The target is a membrane-bound inhibitor of c-type lysozyme from Rhizobiaceae. The site is a patch of strands and adjoining loops, and the binder is an antibody Fv.

Target sequence: MSRTKNGMPALAGAVFLMSLTPAFAEDKTGVIYRCDDGKGVTASFLTASNEVLLTTDGQSFRLPQGLSGSGARYTDGSVLFWIKGNDAQLEAPGRSTSCHVQ

Starting design: VH: QVQLVQSGAEVKKPGASVKVSCKASGYTFTSYLINWMRQAPGQGLEWMGWIDTKYGDTTYADKFQGRVTFTLDTSISTAYMELSRLRSDDTAVYYCARDGGGGDTNAGFDIWGQGTLVTVSS VL: DVVMTQSPLSLPVTLGQPASISCRSSQSLESSDSENDLHWYLQKPGQSPQLLIYEASNRFSGVPDRFSGSGSGTDFTLKISRVEAEDVGVYYCMQEDFKTYTFGQGTKLEIK

Predicted structure:
Amino acid sequence: MSRTKNGMPALAGAVFLMSLTPAFAEDKTGVIYRCDDGKGVTASFLTASNEVLLTTDGQSFRLPQGLSGSGARYTDGSVLFWIKGNDAQLEAPGRSTSCHVQ
Amino acid sequence: QVQLVQSGAEVKKPGASVKVSCKASGYTFTSYLINWMRQAPGQGLEWMGWIDTKYGDTTYADKFQGRVTFTLDTSISTAYMELSRLRSDDTAVYYCARDGGGGDTNAGFDIWGQGTLVTVSS
Amino acid sequence: DVVMTQSPLSLPVTLGQPASISCRSSQSLESSDSENDLHWYLQKPGQSPQLLIYEASNRFSGVPDRFSGSGSGTDFTLKISRVEAEDVGVYYCMQEDFKTYTFGQGTKLEIK
Repeated sequence: MSRTKNGMPALAGAVFLMSLTPAFAEDKTGVIYRCDDGKGVTASFLTASNEVLLTTDGQSFRLPQGLSGSGARYTDGSVLFWIKGNDAQLEAPGRSTSCHVQ
Repeated sequence: QVQLVQSGAEVKKPGASVKVSCKASGYTFTSYLINWMRQAPGQGLEWMGWIDTKYGDTTYADKFQGRVTFTLDTSISTAYMELSRLRSDDTAVYYCARDGGGGDTNAGFDIWGQGTLVTVSS
Repeated sequence: DVVMTQSPLSLPVTLGQPASISCRSSQSLESSDSENDLHWYLQKPGQSPQLLIYEASNRFSGVPDRFSGSGSGTDFTLKISRVEAEDVGVYYCMQEDFKTYTFGQGTKLEIK
């Protein structure tokens, strides 16, 4: 005696809960760059928001990550800080310089 | 299907301007840089610059600084290249390309438009 | 200003034989995070360029394994282990410098 109706069986099968917790990179704070124009840059990288906080020449900037072919490019359209490994380029009104991690 | 589709061929007189469009489909337009290149007949590829499709800032090759302008209409996933004060030696096929390094881990220009022939003749 | 020099500019090859294309930059392309900012493209007759190799040695999706890239610093090489008829076209290297890109002059590969 069997009933082979196409009724909906109860949910069958193992449900594997795959925890897709994003890997949070640790924020990298207080990274010091020495720049060719003789000024320093202190950068703090905020991985949760993909931003950098820069302090340089008595000014502070909060720059979101923009698009790049390589490295990490941070810009608000007026100030640019682009890192590739230990090298960086900083551009701002009246200022353009290459920098290197100290 | 990931693609870039460019506007059709143009014939221009010296001194005019041309505006080439590049429409993206099949991917998130604002996640990748758009680069512009050209290729004169029988010649090699020449990079003209790029535009950040998220923030709209640009970099132009020195040769084209002051004559080229990149713009966007993100509502239709389209980039534009305008070249002004055209000369006969601006006759070329113009290409747009996506820089693959922005979204996936691929670098380099992974998707290219079909090219737009611009002929400048007196 | 980076100058990219390819050699040879013309490369006639017998089907099934290896081919090698050199690309030399006037400045080093190495960075601390990746091998290099050098890429290779193929432009087949009548077509748009297509990416072959990115970051000196990585084959782009769908590129046959007979293509390989190598090199560092100022000297880079694209190799084709066994040339096929579909490999005809112009090969370009492209250097990525912080904000700008520079193509080599191209190498025209043709079957002799």

Numbering is sequential along each chain; binder residues are marked heavy or light, and the rest are the target's. Every structure and outcome here comes from computed predictions, not from measurement.

In the starting design, our first reference, the heavy chain meets target G66 to S68 and R73, while the light chain covers the area around W82 and K84.

We begin with heavy L to Y at position 33 and T to K at 53. The leucine packs against L67 and S68, and the threonine grazes L67. With these mutations, the binder is predicted to hold the target far less firmly. No reliable pose emerges, so crowding by the tyrosine is only a guess.

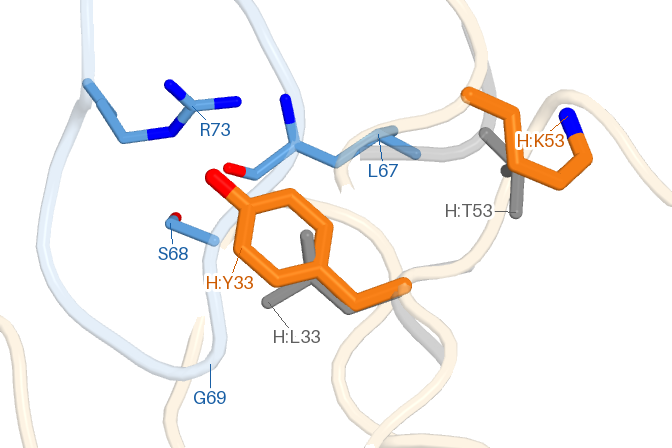
Heavy L to Y at 33 and T to K at 53, overlaid on the reference pose near L67, S68, G69 and R73, with old side chains gray, new ones orange and target residues blue. Throughout, dashed lines are the polar contacts of just the one model drawn; the text counts only contacts that most of the models share.

Next come heavy D to E at position 52 and G to A at 101. The aspartate touches L67, hydrogen-bonds to its backbone and forms a salt bridge with R73; the glycine brushes S68 and G69. This is predicted to leave the binder binding less tightly. The pose shifts, the alanine meets K5 and G69, and the glutamate touches L67 without either polar bond. Its extra methylene may misplace the carboxylate.

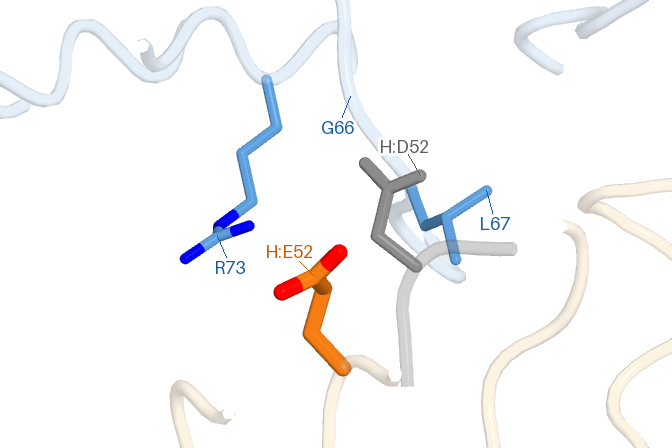
Heavy D to E at 52, beside G66, L67 and R73.

Heavy D to E at position 57 is paired with light D to S at 37. The former aspartate forms a salt bridge with R73, and the latter just reaches K84. Here predicted binding stays about steady. The glutamate keeps the bridge, and the serine has no lasting contact, apparently at little cost.

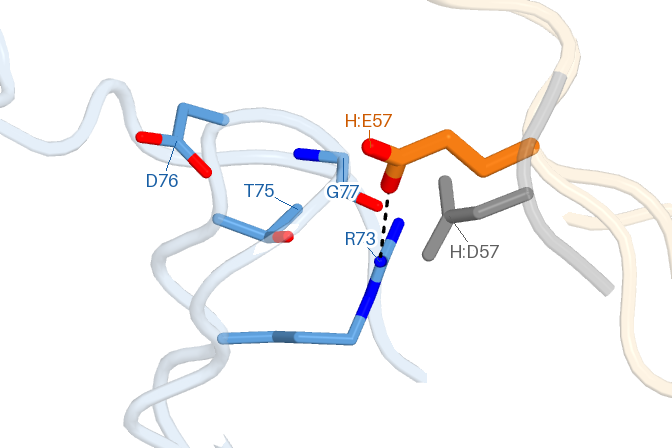
Heavy D to E at 57, beside R73 and T75 to G77.

Heavy S to K at position 31 and N to V at 106 replace a serine that grazes L67 and an asparagine with no stable contact. Under these mutations, the interface is expected to become stronger, and this variant becomes the reference. The new side chains only skim L67 and K5, respectively. Light D37 gains a salt bridge to K84 while light F98 loses its backbone hydrogen bond there, so the benefit may be indirect.

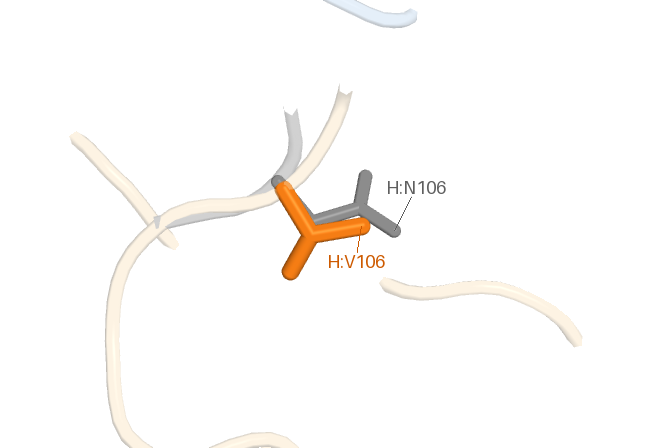
Heavy N to V at 106, with the old binder overlaid on the new pose.

Now take heavy K to Q at position 54 and Y to L at 55. The lysine rests on L67, and the tyrosine has no settled contact in this reference. What the pair produces is tighter predicted binding, and both are carried forward. The glutamine keeps L67 and hydrogen-bonds to the Q65 backbone, while the leucine lies against G66. A smaller hydrophobe plausibly fits better over this glycine.

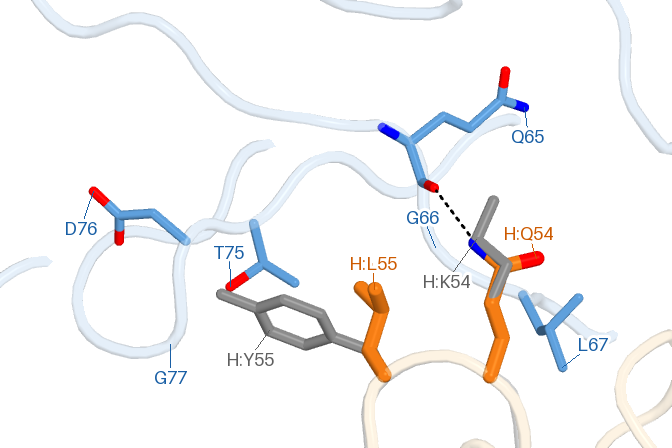
Heavy K to Q at 54 and Y to L at 55, near Q65 to L67 and T75 to G77.

Heavy D to G at position 52 comes with G to S at 103. The aspartate engages L67 and R73, whereas the old glycine has no regular partner. With this pair, the modelled hold is far less firm. Heavy 52 loses its contacts, heavy 54 and 55 release Q65 and G66, and the serine merely brushes K5. The aspartate seems to anchor its loop.

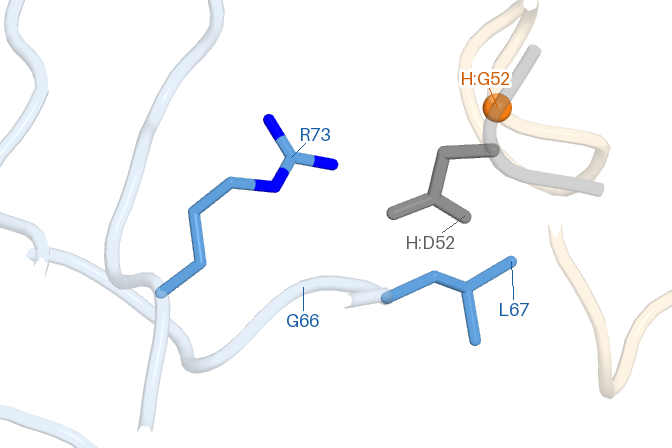
Heavy D to G at 52, beside G66, L67 and R73.

On the light chain, we have E to T at position 35 and F to Q at 98. The glutamate has no steady contact; the phenylalanine covers W82, K84, A88 and Q89, its backbone bonding to K84 in this model. The pair is expected to leave the variant binding about as tightly. The glutamine touches W82 and hydrogen-bonds to its backbone, and the threonine bonds to K84, perhaps offsetting the lost packing.

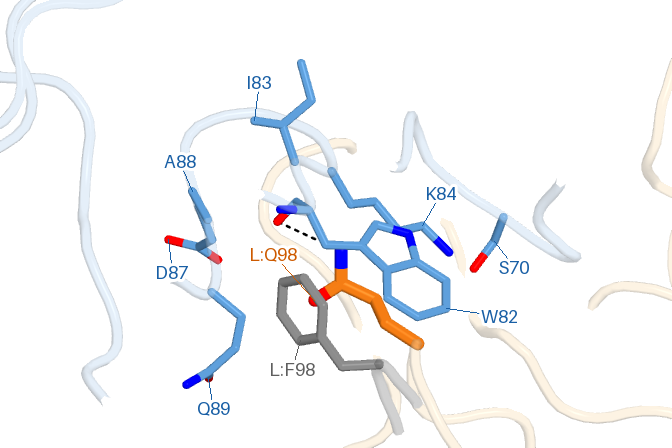
Light F to Q at 98, near W82, K84, A88 and Q89.

Heavy G to Q at position 101 joins light D to Y at 33. The glycine skims S68 and G69, while the aspartate touches G85 and pairs with R3. Here the mutations keep computed binding roughly level. The glutamine lies against R3 and the tyrosine against K84 and G85, so packing may stand in for the salt bridge.

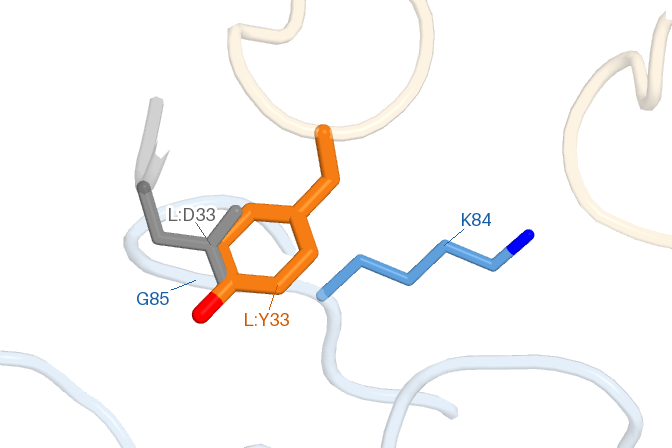
Light D to Y at 33, near K84 and G85, with the old binder overlaid on the new pose.

Heavy L to T at position 33 and G to V at 102 replace the leucine on L67 and S68 and a glycine grazing S68 and G69. Under these changes, the interface is predicted to weaken. The threonine keeps only L67. The valine meets L67 and S68, but apparently cannot substitute for the leucine's packing.

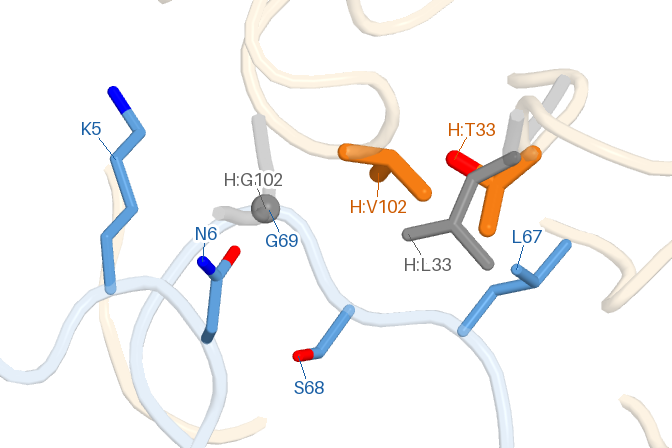
Heavy L to T at 33 and G to V at 102, near K5, N6 and L67 to G69.

Consider light S to Y at position 32 and F to L at 98. The serine brushes K84, N86 and D87, and the phenylalanine covers the W82 patch. What results is essentially unaltered predicted binding. The leucine retains W82 and K84, and light K99 loses its salt bridge to E91. The tyrosine's new packing along G85 to D87 may compensate.

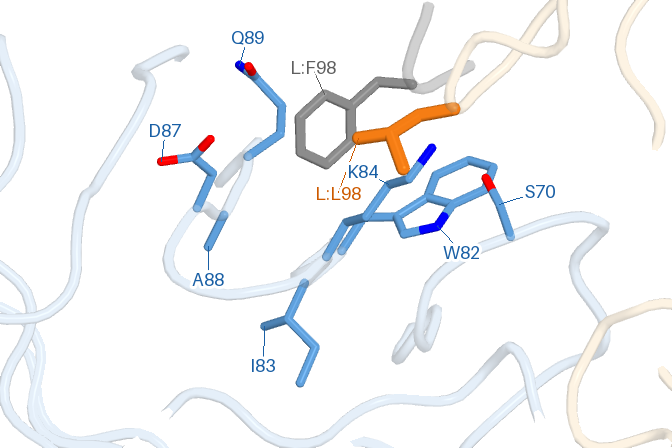
Light F to L at 98, near W82, K84, A88 and Q89.

Heavy D to M at position 99 accompanies light D to K at 33. The heavy aspartate just reaches G69; the light one engages R3 and G85. With both replaced, the binder is expected to hold about as firmly. The methionine settles on G69 and heavy G101 gains a backbone hydrogen bond with S68. The lysine finds no stable partner and heavy Q54 loses its Q65 bond, so gains and losses may cancel.

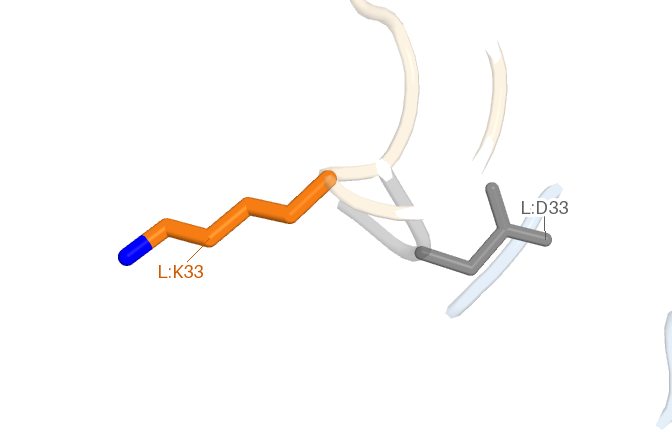
Light D to K at 33, with the old binder overlaid on the new pose.

Heavy Q to K at position 54 and D to Q at 99 alter the glutamine on Q65 and L67 and the aspartate grazing G69. They are predicted to leave the binder binding more tightly, and this variant becomes the reference. The lysine keeps both contacts and the new glutamine packs against G69, although light E96 and K99 lose their links to S70 and E91. A neutral side chain may suit that uncharged loop better, though neither mutation is tested alone.

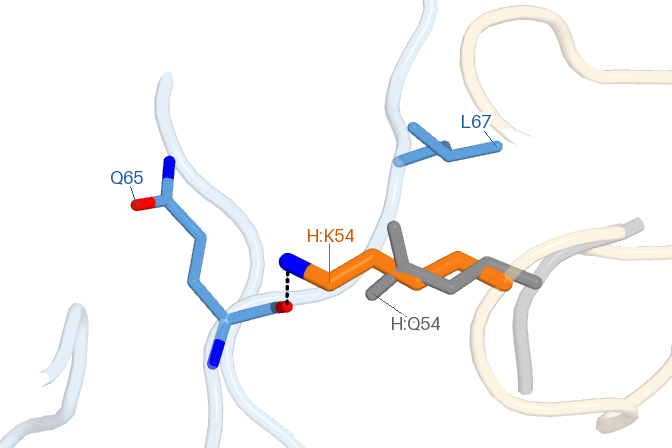
Heavy Q to K at 54, beside Q65 and L67.

Heavy L to M at position 55 comes with light A to V at 56. The leucine sits on G66, and the alanine makes no consistent contact. Here predicted binding is about steady. The methionine adds P64 and T75, while the valine stays unengaged; covering G66 with a non-aromatic hydrophobe may be enough.

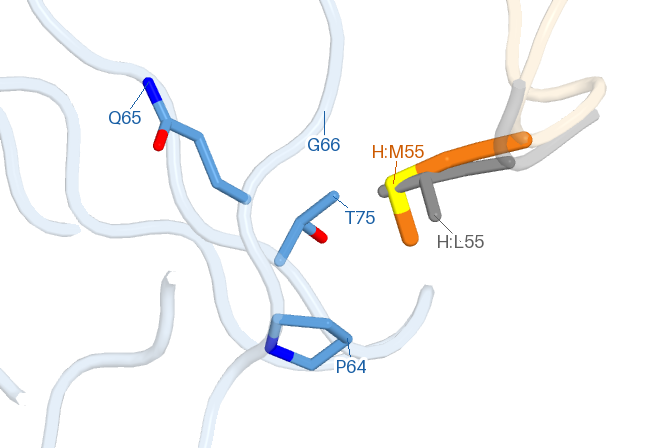
Heavy L to M at 55, near P64 to G66 and T75.

Heavy L to Y at position 55 and Q to E at 99 change the residues lying on G66 and G69. Under this pair, the modelled interface becomes far weaker. Both contacts persist, and light E96 and K99 regain their links, but heavy K54 loses its Q65 bond. The ring may displace its loop, and a carboxylate beside G69 may be costly to desolvate.

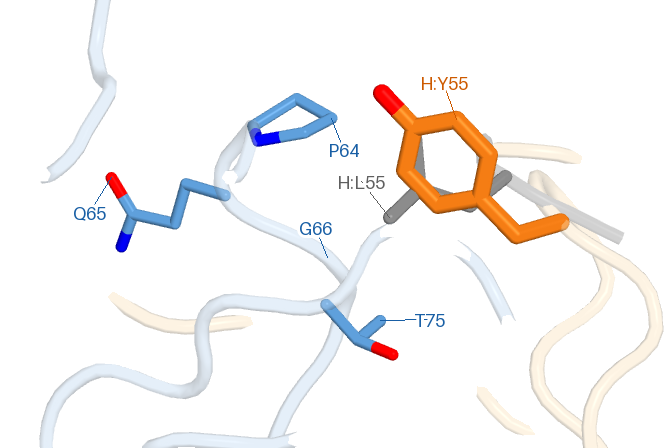
Heavy L to Y at 55, near P64 to G66 and T75.

Light E to Y at position 30 and S to R at 31 replace an unengaged glutamate and a serine skimming K84 and D87. What they produce is much the same computed binding. The tyrosine finds no firm contact and the arginine only brushes target D36, D87 and S98, suggesting that both are peripheral.

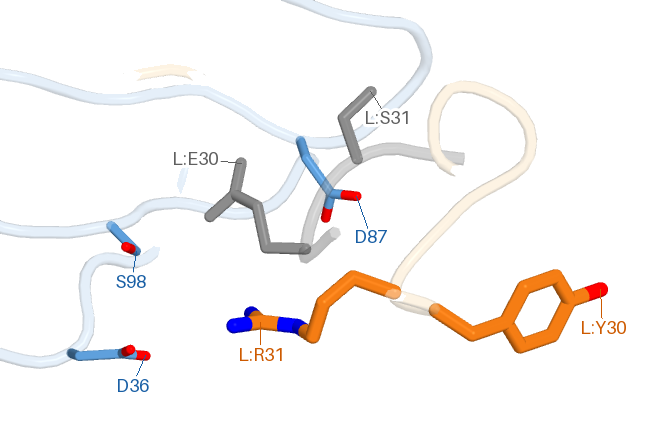
Light E to Y at 30 and S to R at 31, near target D36, D87 and S98, with the old binder overlaid on the new pose.

Heavy Y to L at position 32 goes with G to T at 101. The tyrosine grazes L67, and the glycine S68 to S70. With these mutations, the predicted hold is less firm. The leucine still grazes L67 and the threonine presses on L67 and S68, but light D37 loses its bonds to S70 and K84. Added bulk may nudge the target loop away from it.

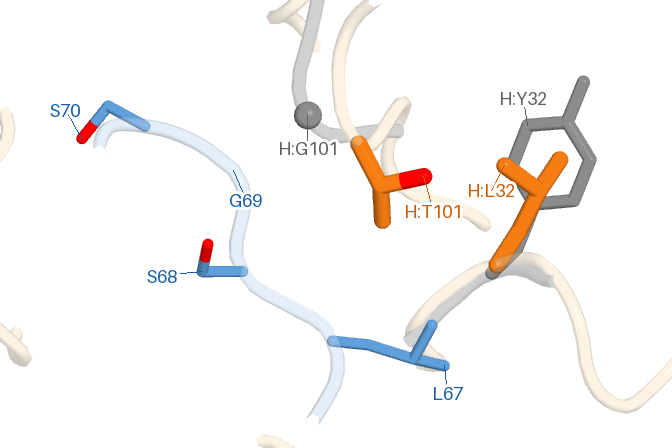
Heavy Y to L at 32 and G to T at 101, beside L67 to S70.

Another variant has D to E at both heavy position 57 and light position 33. These aspartates bond to R73 and the G85 backbone, respectively. The pair is predicted to leave the binder binding less tightly. Both bonds disappear, though light E33 still touches G85. Heavy E57 was tolerated earlier when it kept its bridge, so the cost seems to depend on context or on the light mutation.

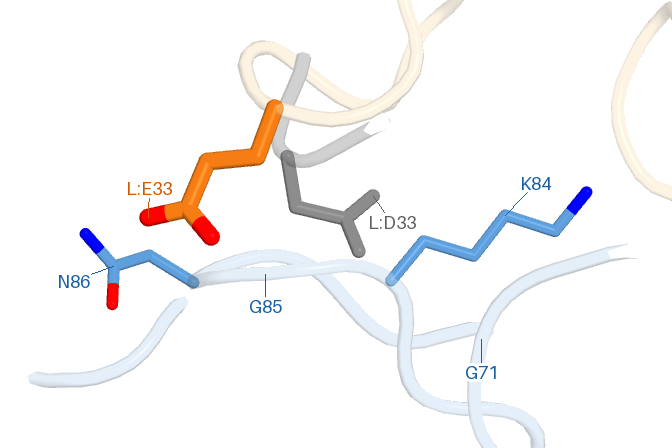
Light D to E at 33, near G71 and K84 to N86.

Heavy G to Y at position 100 and G to L at 101 replace two glycines lightly touching the loop around S68 and G69. Here the mutations sharply lower predicted binding. Neither new side chain makes a lasting contact, and light D37 loses S70 and K84. The heavy loop may need glycine's small size or flexibility to approach closely.

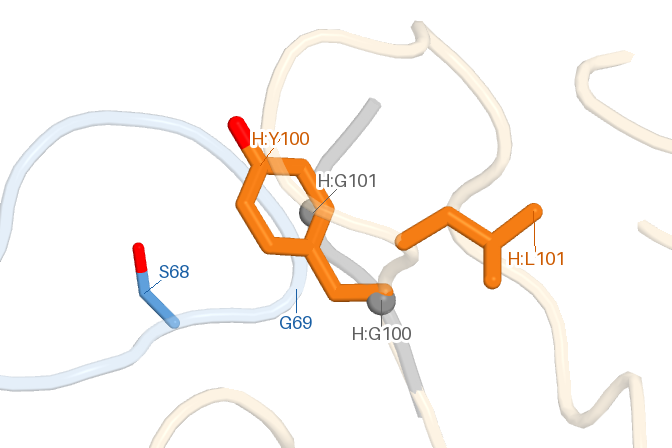
Heavy G to Y at 100 and G to L at 101, near S68 and G69, with the old binder overlaid on the new pose.

The best design carries four heavy mutations: S to K at 31, Y to L at 55, D to Q at 99 and N to V at 106. Heavy 54 is back to lysine. Its interface is confidently modelled, and it is predicted to bind far better than the start.

Best design: VH: QVQLVQSGAEVKKPGASVKVSCKASGYTFTKYLINWMRQAPGQGLEWMGWIDTKLGDTTYADKFQGRVTFTLDTSISTAYMELSRLRSDDTAVYYCARQGGGGDTVAGFDIWGQGTLVTVSS VL: DVVMTQSPLSLPVTLGQPASISCRSSQSLESSDSENDLHWYLQKPGQSPQLLIYEASNRFSGVPDRFSGSGSGTDFTLKISRVEAEDVGVYYCMQEDFKTYTFGQGTKLEIK

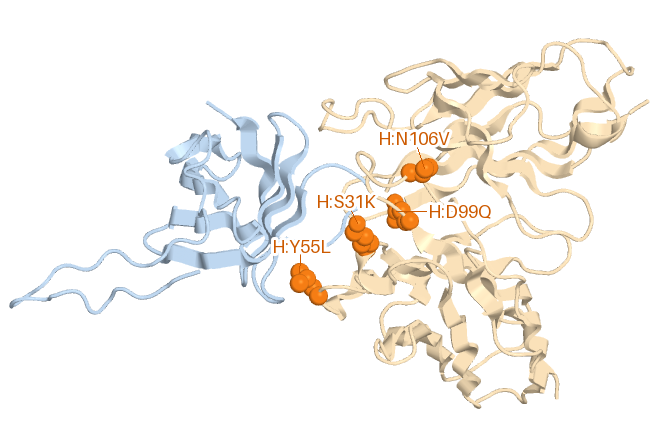
The whole final complex, with the target pale blue, the binder pale orange and side chains that differ from the start as orange spheres.

The predictions favor a close fit along target Q65 to S70, flanked by salt bridges. On the heavy chain, that means leucine at 33 against L67 and S68, aspartate at 52 for the L67 backbone and R73, and an acid at 57 that reaches R73. They also favor lysine or glutamine at heavy 54 for the Q65 backbone, leucine or methionine at 55 over G66, and a neutral side chain at 99 against G69.

On the light chain, D37 links S70 and K84, D33 meets G85, and F98 and K99 cover W82, with light 33 and 98 accepting several substitutes. Because mutations came in pairs, individual blame is uncertain, but the predictions argue against replacing heavy L33 or D52, combining tyrosine at heavy 55 with an acid at 99, or lengthening heavy D57 and light D33 together. Glycine is the safest choice at heavy 100 and 101, where only the variant with glutamine at 101 holds level.